# A nanobody against a Rhodobacterales GIY-YIG nuclease family protein

The binder covers a mostly helical surface, where an exposed phenylalanine and methionine lie among arginines and neighboring loop residues. The target is a GIY-YIG nuclease family protein from Rhodobacterales, possibly just one domain of it. All structures here are models, and effects on binding are predictions from scoring them, not measurements.

Target sequence: MAIDRRAARAAWKQRDEIWTIYAARTGGQVWVGVTRDVEAIRNRLSFTLRMQDCRTKGMQAAWDGNLEIEALEELDPTLSPMARRDTAQERRDHWCETLGATAIEA

Starting nanobody: EVQLVESGGGLVQTGGSLRLSCTASGSISRVIAMGWYRQVPGTQYELVAGIRRDGRIKYEDSVKGRFTISRDNAKNTLYLQMNSLKPEDTGMYYCAGLFEGQPSLSWGQGTQVTVSS

The predicted pose of the binder on its target:
């Protein structure tokens, strides 16, 4: 069945491109970013904060020894690559407004 | 993605020493930072020691003066010299590294350190 093979290929490709809008919280402040892997971002931010080398604007200065990561929204995996990039930025900015957060630049 | 492989763990008596090694599949001269985590039974993962590209080193307070982190860029290897070992140092030790052009932290599979009384 041709539809099954196309659907399987699309699902396989889309799984690798599931983008998530996330919030990072430390020191009473909130940042919002986009990631393909929430656990990878948790580990990266935690490691760089502990090494005093976090490059996210303002985060190192705010760090209080605790870091919380929350997944806010998964983007539609059927979006084209360009539409996904545009949608990710729009959704990140929406969540920044909603939470009073600093945007994490790509 | 850079792969990390640890070695050098084992069983040692209190007061003894071990040297852990972590070999990377790529050049560590371009690493942003590397370090050693441990998971002591009943605890969360803790960063024990880390070294930045610029050479700045961080140690957990409980290991300062006993552990020494170093790297050999020519061998693509990170070391942790552990002296004056105590039973509370028992745990699984993991090498971790953040490399240029890689969004994810690389982790090794870990090497067991057991310190007997």
């Amino acid at each position: 069945m041709a539809i099954d093979r196309r659907a399987a290929r699309a699902a396989w490709k889309q799984r690798d491109e599931i983008w998530t809008i996330y919030a990072a919280r430390t020191g009473g402040q909130v940042w919002v970013g986009v990631t393909r892997d929430v656990e990878a971002i948790r580990n990266r931010l935690s490691f760089t904060l502990r090494m005093q080398d976090c490059r996210t604007k303002g985060m190192q200065a705010a760090w209080d020894g605790n870091l919380e990561i929350e997944a806010l929204e998964e983007l539609d995996p059927t979006l084209s690559p360009m539409a996904r990039r545009d949608t990710a930025q729009e959704r990140r900015d929406h969540w920044c407004e909603t939470l009073g957060a600093t945007a994490i630049e790509a | 993605e850079v792969q990390l492989v640890e070695s050098g763990g084992g069983l040692v008596q209190t007061g003894g020493s071990l040297r852990l090694s972590c070999t990377a599949s790529g050049s560590i001269s371009r690493v942003i930072a590397m370090g050693w985590y441990r998971q002591v039974p009943g605890t969360q993962y803790e960063l024990v020691a880390g070294i930045r590209r610029d050479g700045r080193i961080k140690y957990e307070d409980s290991v300062k003066g006993r552990f020494t982190i170093s790297r050999d860029n020519a061998k693509n290897t990170l070391y942790l010299q552990m002296n004056s070992l105590k039973p509370e140092d028992t745990g699984m030790y993991y090498c971790a590294g953040l490399f240029e052009g890689q969004p994810s932290l690389s982790w090794g599979q870990g090497t067991q350190v057991t310190v007997s009384s």

Numbering runs sequentially along each chain, without an antibody scheme. Each round changes the reference, the best design so far, and is compared with it.

## L105Y

What happens when the binder's CDR3 Leu105, packed against target Asn43 and Phe47, becomes tyrosine?

The calculation strongly disfavors it. No reliable binding mode emerges, perhaps because the larger, rigid ring cannot fit where leucine lies along the helix.

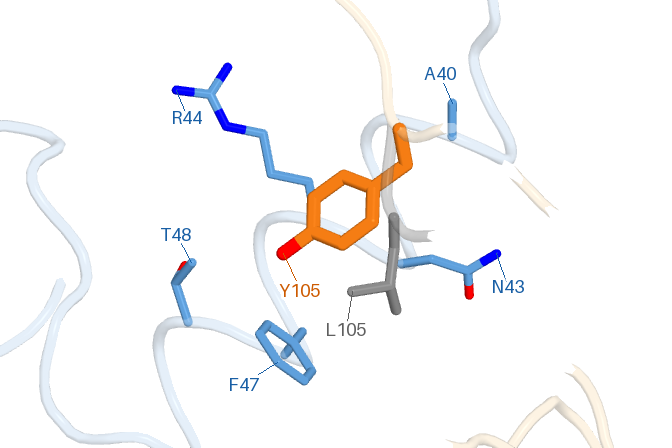
L105Y is shown near target Asn43, Arg44 and Phe47, with the old side chain gray, the new one orange and target residues blue. Dashes in these pictures mark polar contacts in a single prediction; the description keeps to bonds found in a majority of the models.

## G50S

How does serine fare in place of the binder's CDR2 Gly50, which grazes target Met51?

The predicted loss is large, and the model cannot place the binder with confidence. Even a small side chain may crowd this spot.

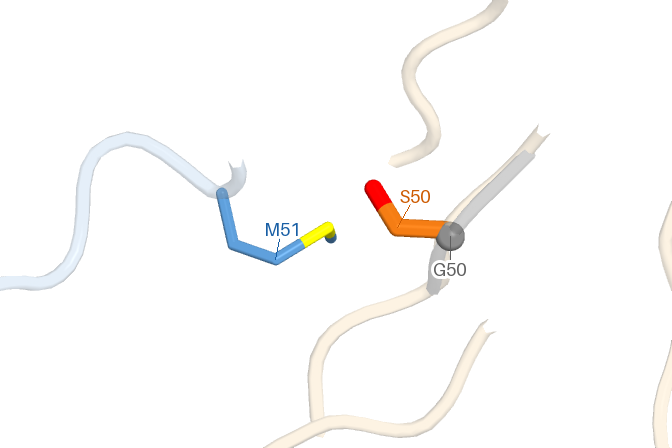
G50S is laid onto the earlier pose beside target Met51.

## S104A

The binder's CDR3 Ser104 only brushes target Ala40, so what does alanine do there?

It is predicted to strengthen binding, and S104A enters the reference. The contact stays just as light, so it does not explain the gain.

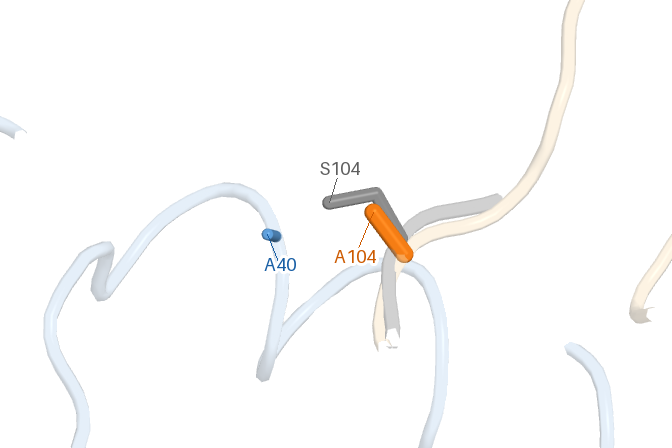
S104A is shown beside target Ala40.

## I51F, L98K and P103I

The binder's Ile51 grazes target Met51, Leu98 rests on target Arg44 and Phe47, and Pro103 makes a backbone hydrogen bond to that arginine. What follows from changing all three?

The variant is far inferior by the score and has no dependable pose. Lysine beside the positive Arg44 could be repelled, but the round isolates no single change.

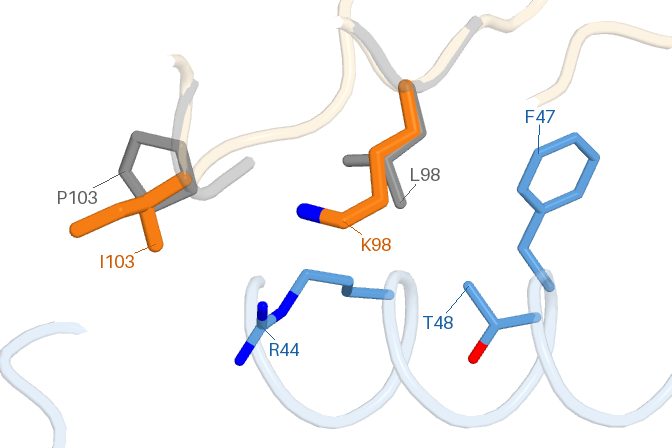
L98K and P103I are laid onto the earlier pose near target Arg44 and Phe47.

## R56W, L98D and Q102G

The binder's Arg56 skims target Met51, Leu98 lies against target Arg44 and Phe47, and Gln102 has no steady contact in the reference. How does this combination do?

It is predicted to stabilize the complex, and all three changes carry forward. Trp56 packs against target Met51 and Gln52, Asp98 forms a salt bridge with Arg44 while still touching Phe47, and Gly102 hydrogen-bonds to Arg44 through its backbone.

Elsewhere, the binder's Arg52 gains a hydrogen bond to the target's Met51 backbone, Leu105 reaches Arg44 and Trp107 reaches Asn43, while Lys58 loses its packing on Met51. Better charge matching and broader packing may both contribute.

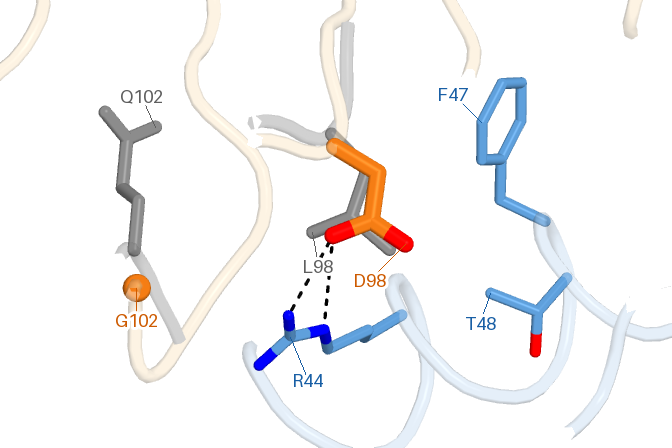
L98D and Q102G are shown near target Arg44 and Phe47.

## W56F, K58V and A104S

The binder's Trp56 covers target Met51 and Gln52, Lys58 brushes Arg50 and Met51, and Ala104 grazes Ala40 and Arg44. What do smaller residues at 56 and 58 do alongside serine at 104?

The calculation sees about no difference, and the reference stands. Phe56 keeps only the Gln52 packing, Val58 settles against Met51, and Ser104 remains peripheral. Valine may make up for what the smaller ring gives away.

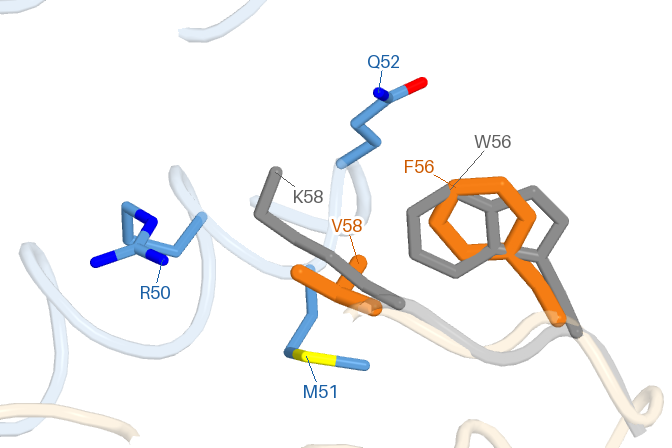
W56F and K58V are shown near target Arg50, Met51 and Gln52.

## G50H and P103F

What if rings replace the binder's Gly50, lightly touching target Met51, and Pro103, whose backbone bonds to target Arg44?

The pair is predicted to weaken binding sharply, and no trustworthy arrangement is found. Crowding at position 50 would fit the serine result, though phenylalanine may contribute too.

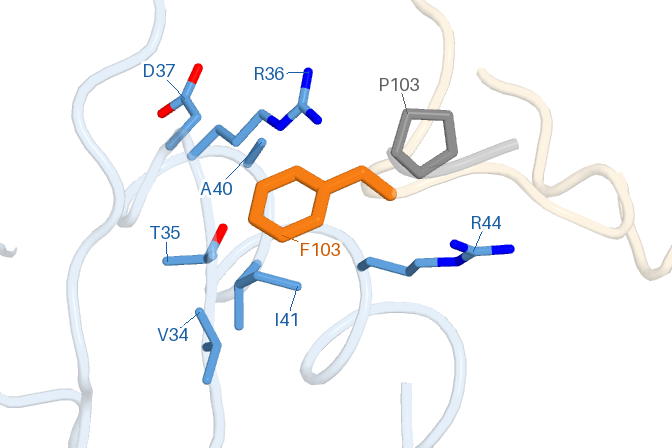
P103F is laid onto the earlier pose near target Arg36, Ala40 and Arg44.

## D98G

The binder's Asp98 pairs with target Arg44 and leans on Phe47, so what comes of removing its side chain?

A predicted loss follows. Glycine has no salt bridge and only skims Phe47, suggesting that aspartate's charge, its packing or both are useful.

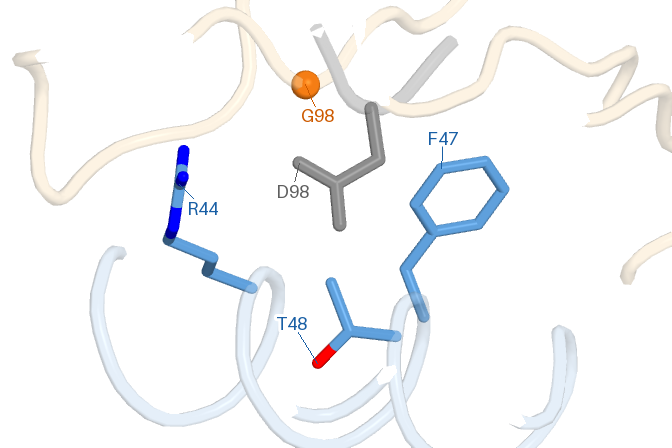
D98G is shown near target Arg44 and Phe47.

## I32R and P103D

The binder's CDR1 Ile32 brushes target Asp53, and Pro103 bonds to target Arg44 through its backbone. How do charged residues fare at these sites?

The calculation favors them, and both join the reference. Arg32 hydrogen-bonds to the target's Asp53 backbone and packs against Arg55, despite their like charges. Asp103 keeps the backbone bond and adds a salt bridge to target Arg36. Either new attachment, or both, could account for the gain.

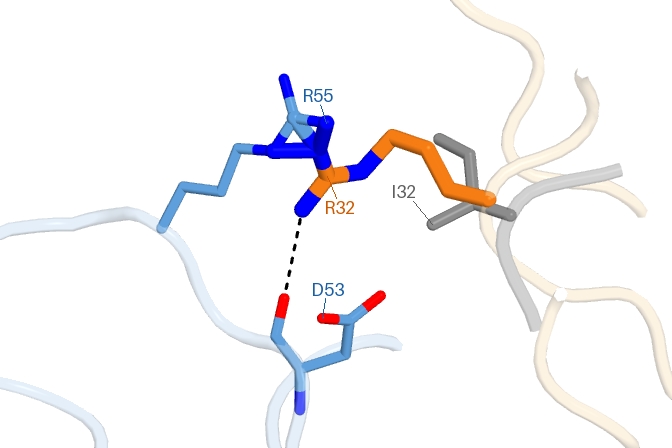
I32R is shown near target Asp53 and Arg55.

## A33S, R52L and W56Y

The binder's Ala33 sits on target Phe47, and Trp56 on Met51 and Gln52. Its Arg52 bonds to the backbones of the latter two and packs against Met51 and Asp53. What happens when all three change?

The predicted loss is steep, with no convincing pose. Leucine cannot supply arginine's side-chain hydrogen bonds, a plausible cause that cannot be separated from the other changes.

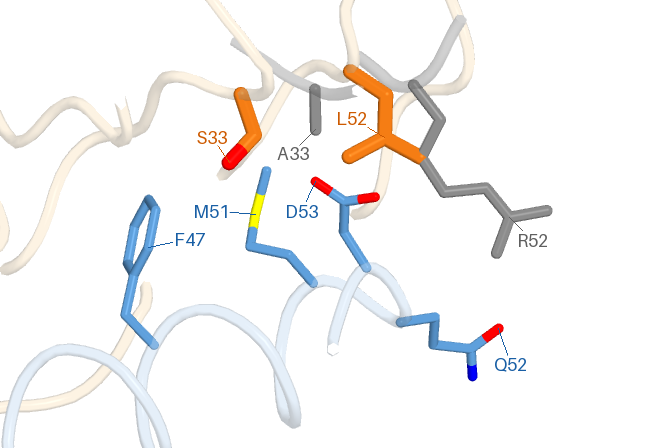
R52L and A33S are shown near target Phe47, Met51, Gln52 and Asp53.

## G50D

What does an acid do in place of the binder's Gly50, at the edge of target Met51?

It is predicted to destabilize the complex greatly, and the binder's placement becomes uncertain. Since neutral serine behaves similarly, lack of room seems a likelier cause than charge alone.

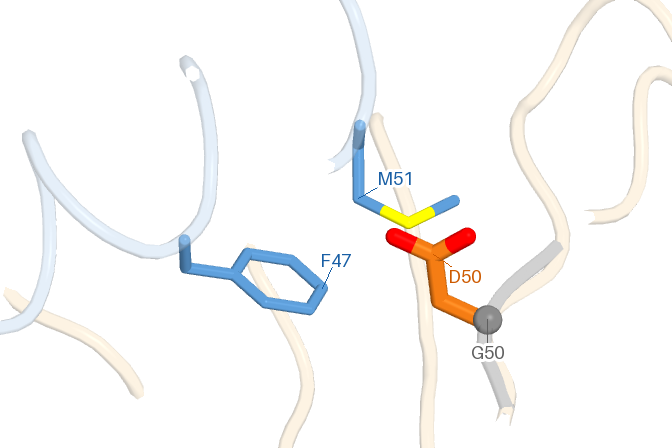
G50D is laid onto the earlier pose near target Phe47 and Met51.

## G35L, E100K and A104I

The binder's Gly35 grazes target Phe47, Glu100 forms a salt bridge with Arg55, and Ala104 brushes Ala40 and Arg44. What comes of two enlargements and a charge reversal?

The result is heavily disfavored by the calculation, which settles on no clear pose. Lysine would turn attraction to Arg55 into repulsion, and the added bulk may also interfere.

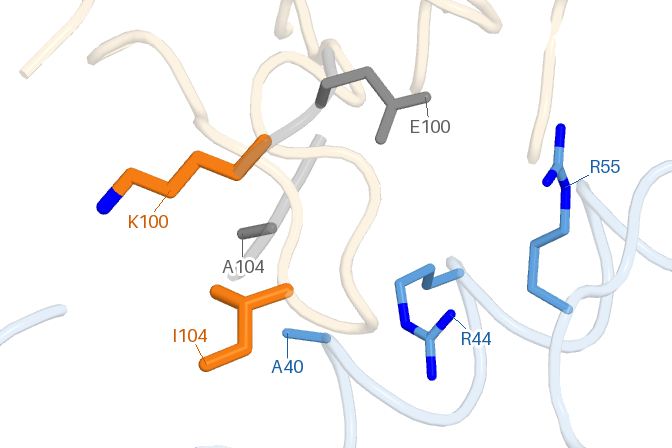
A104I and E100K are shown near target Ala40, Arg44 and Arg55.

## I51V and R52A

The binder's Ile51 skims target Met51, while Arg52 engages the target from Met51 to Asp53. What if both are shortened?

Binding is predicted to weaken. The pose shifts, and both new residues merely graze Met51. The binder's Lys58 now packs against Met51, while Asp98 meets target Thr48 and nears the like-charged Asp53. Losing arginine's hydrogen bonds probably lets the binder slip, although valine's part is unresolved.

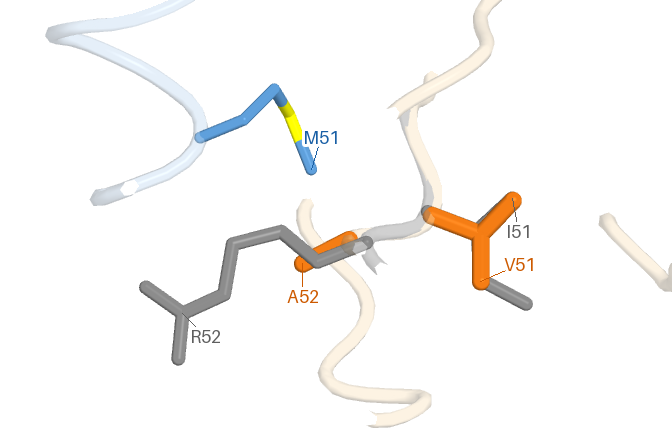
R52A and I51V are shown beside target Met51, with the old binder laid onto the new pose.

## G50L and R52K

How do leucine and lysine do in place of the binder's Gly50, just touching target Met51, and Arg52, bonded to the target's Met51 and Gln52 backbones?

They are far inferior by the score, with no credible placement. Lysine keeps the charge but lacks arginine's spread of hydrogen-bond donors. Leucine at the apparently cramped position 50 could also explain the result.

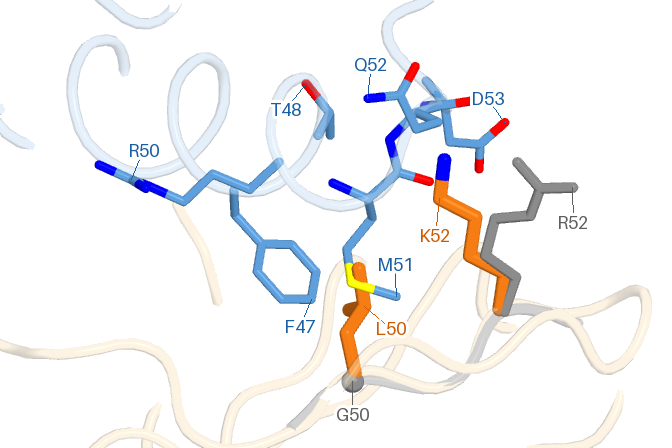
R52K and G50L are laid onto the earlier pose near target Met51, Gln52 and Asp53.

## R52T

What happens when only the binder's Arg52 changes, with its backbone partners at target Met51 and Gln52 and its packing on Met51 and Asp53?

The calculation disfavors threonine. It packs against Met51, as the binder's Lys58 now does, but the hydrogen bonds and Asp53 contact disappear. Arginine's reach and donors therefore appear to matter.

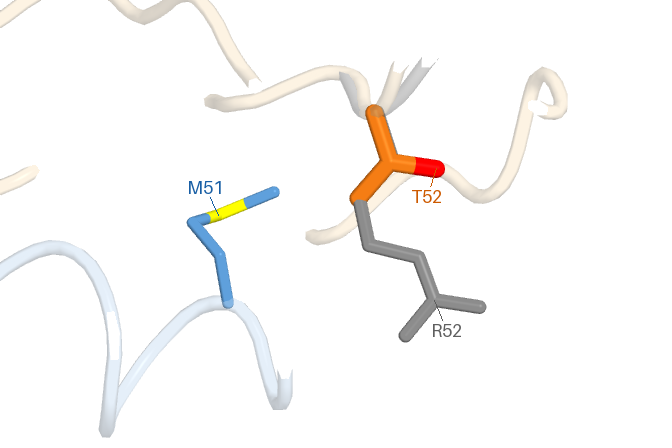
R52T is shown beside target Met51, with the old binder laid onto the new pose.

## R32Y, A33P and G50K

The binder's Arg32 contacts target Asp53 and Arg55, Ala33 rests on Phe47, and Gly50 brushes Met51. How does replacing them together turn out?

A large predicted loss results, without a reliable model of the complex. Filling position 50 may suffice, though proline could also distort CDR1 and tyrosine could forfeit the bond to Asp53.

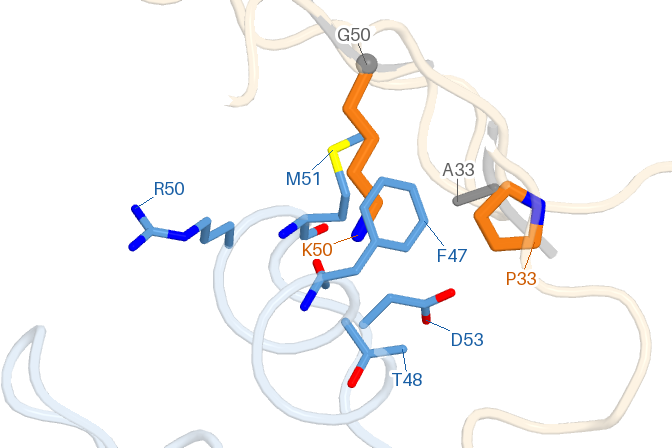
G50K and A33P are laid onto the earlier pose near target Phe47, Met51 and Asp53.

## I51F

What does phenylalanine do by itself in place of the binder's Ile51, which has only glancing contact with target Met51?

It is predicted to destabilize the complex. The ring still only grazes Met51, while the binder's Leu47 and Lys58 gain packing there. These contacts do not explain the loss, which may arise within the nanobody's own fold.

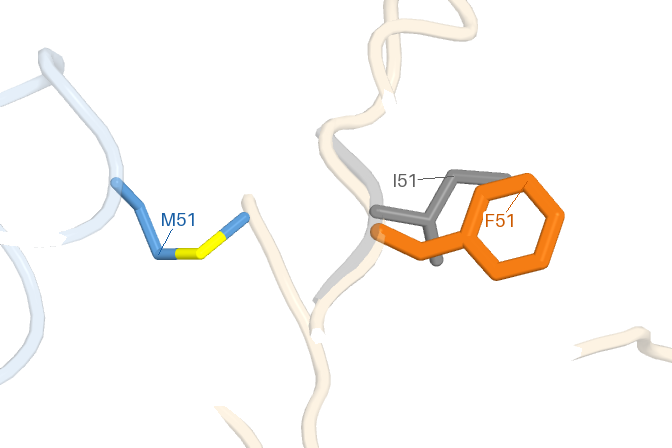
I51F is shown beside target Met51.

## R52S and D103R

The binder's Arg52 holds the target's Met51 to Asp53 stretch, and Asp103 pairs with target Arg36 while its backbone bonds to Arg44. What follows when both change?

Binding is predicted to weaken greatly. Ser52 only brushes Met51, and Arg103 keeps the backbone bond but faces Arg36 with a like charge. Lost hydrogen bonds and new repulsion probably add up.

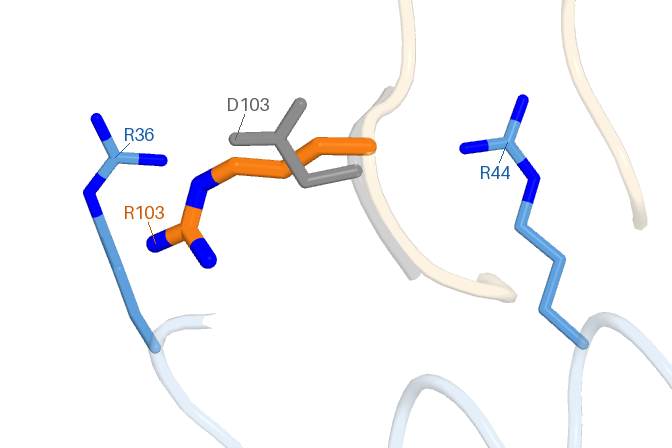
D103R is shown near target Arg36 and Arg44.

## What does this target want from a binder?

The best design carries I32R, R56W, L98D, Q102G, P103D and S104A. It is far superior to the start by the score, with a moderately confident modelled interface.

Final nanobody: EVQLVESGGGLVQTGGSLRLSCTASGSISRVRAMGWYRQVPGTQYELVAGIRRDGWIKYEDSVKGRFTISRDNAKNTLYLQMNSLKPEDTGMYYCAGDFEGGDALSWGQGTQVTVSS

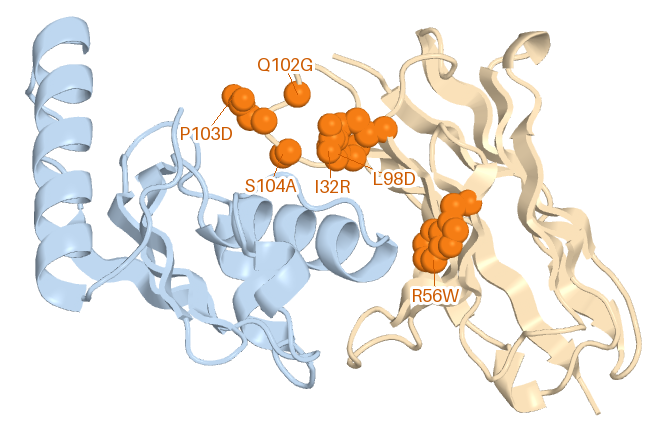
The final complex is shown with the target pale blue, the binder pale orange and side chains that differ from the start as orange spheres.

The predictions favor surrounding target Phe47 with the binder's Ala33, Tyr37, Leu47, Asp98 and Leu105. They also favor an acidic CDR3 facing the target's arginines: Glu100 pairs with Arg55 and Asp103 with Arg36, while the backbones of Gly102 and Asp103 hold Arg44. Asp98 is preferred to glycine, although its salt bridge is absent from the final model.

At the target's Met51 to Arg55 stretch, the favored design has Arg52 and Arg32 donating hydrogen bonds to the backbone, with an aromatic residue at 56 for packing. Of these, Arg52 has the most direct support.

The calculations argue against any side chain tried at binder position 50, against replacing Arg52, and against tyrosine at 105 or phenylalanine at 51. Positive charges at 98, 100 and 103 also look unfavorable, though each appears only alongside other changes.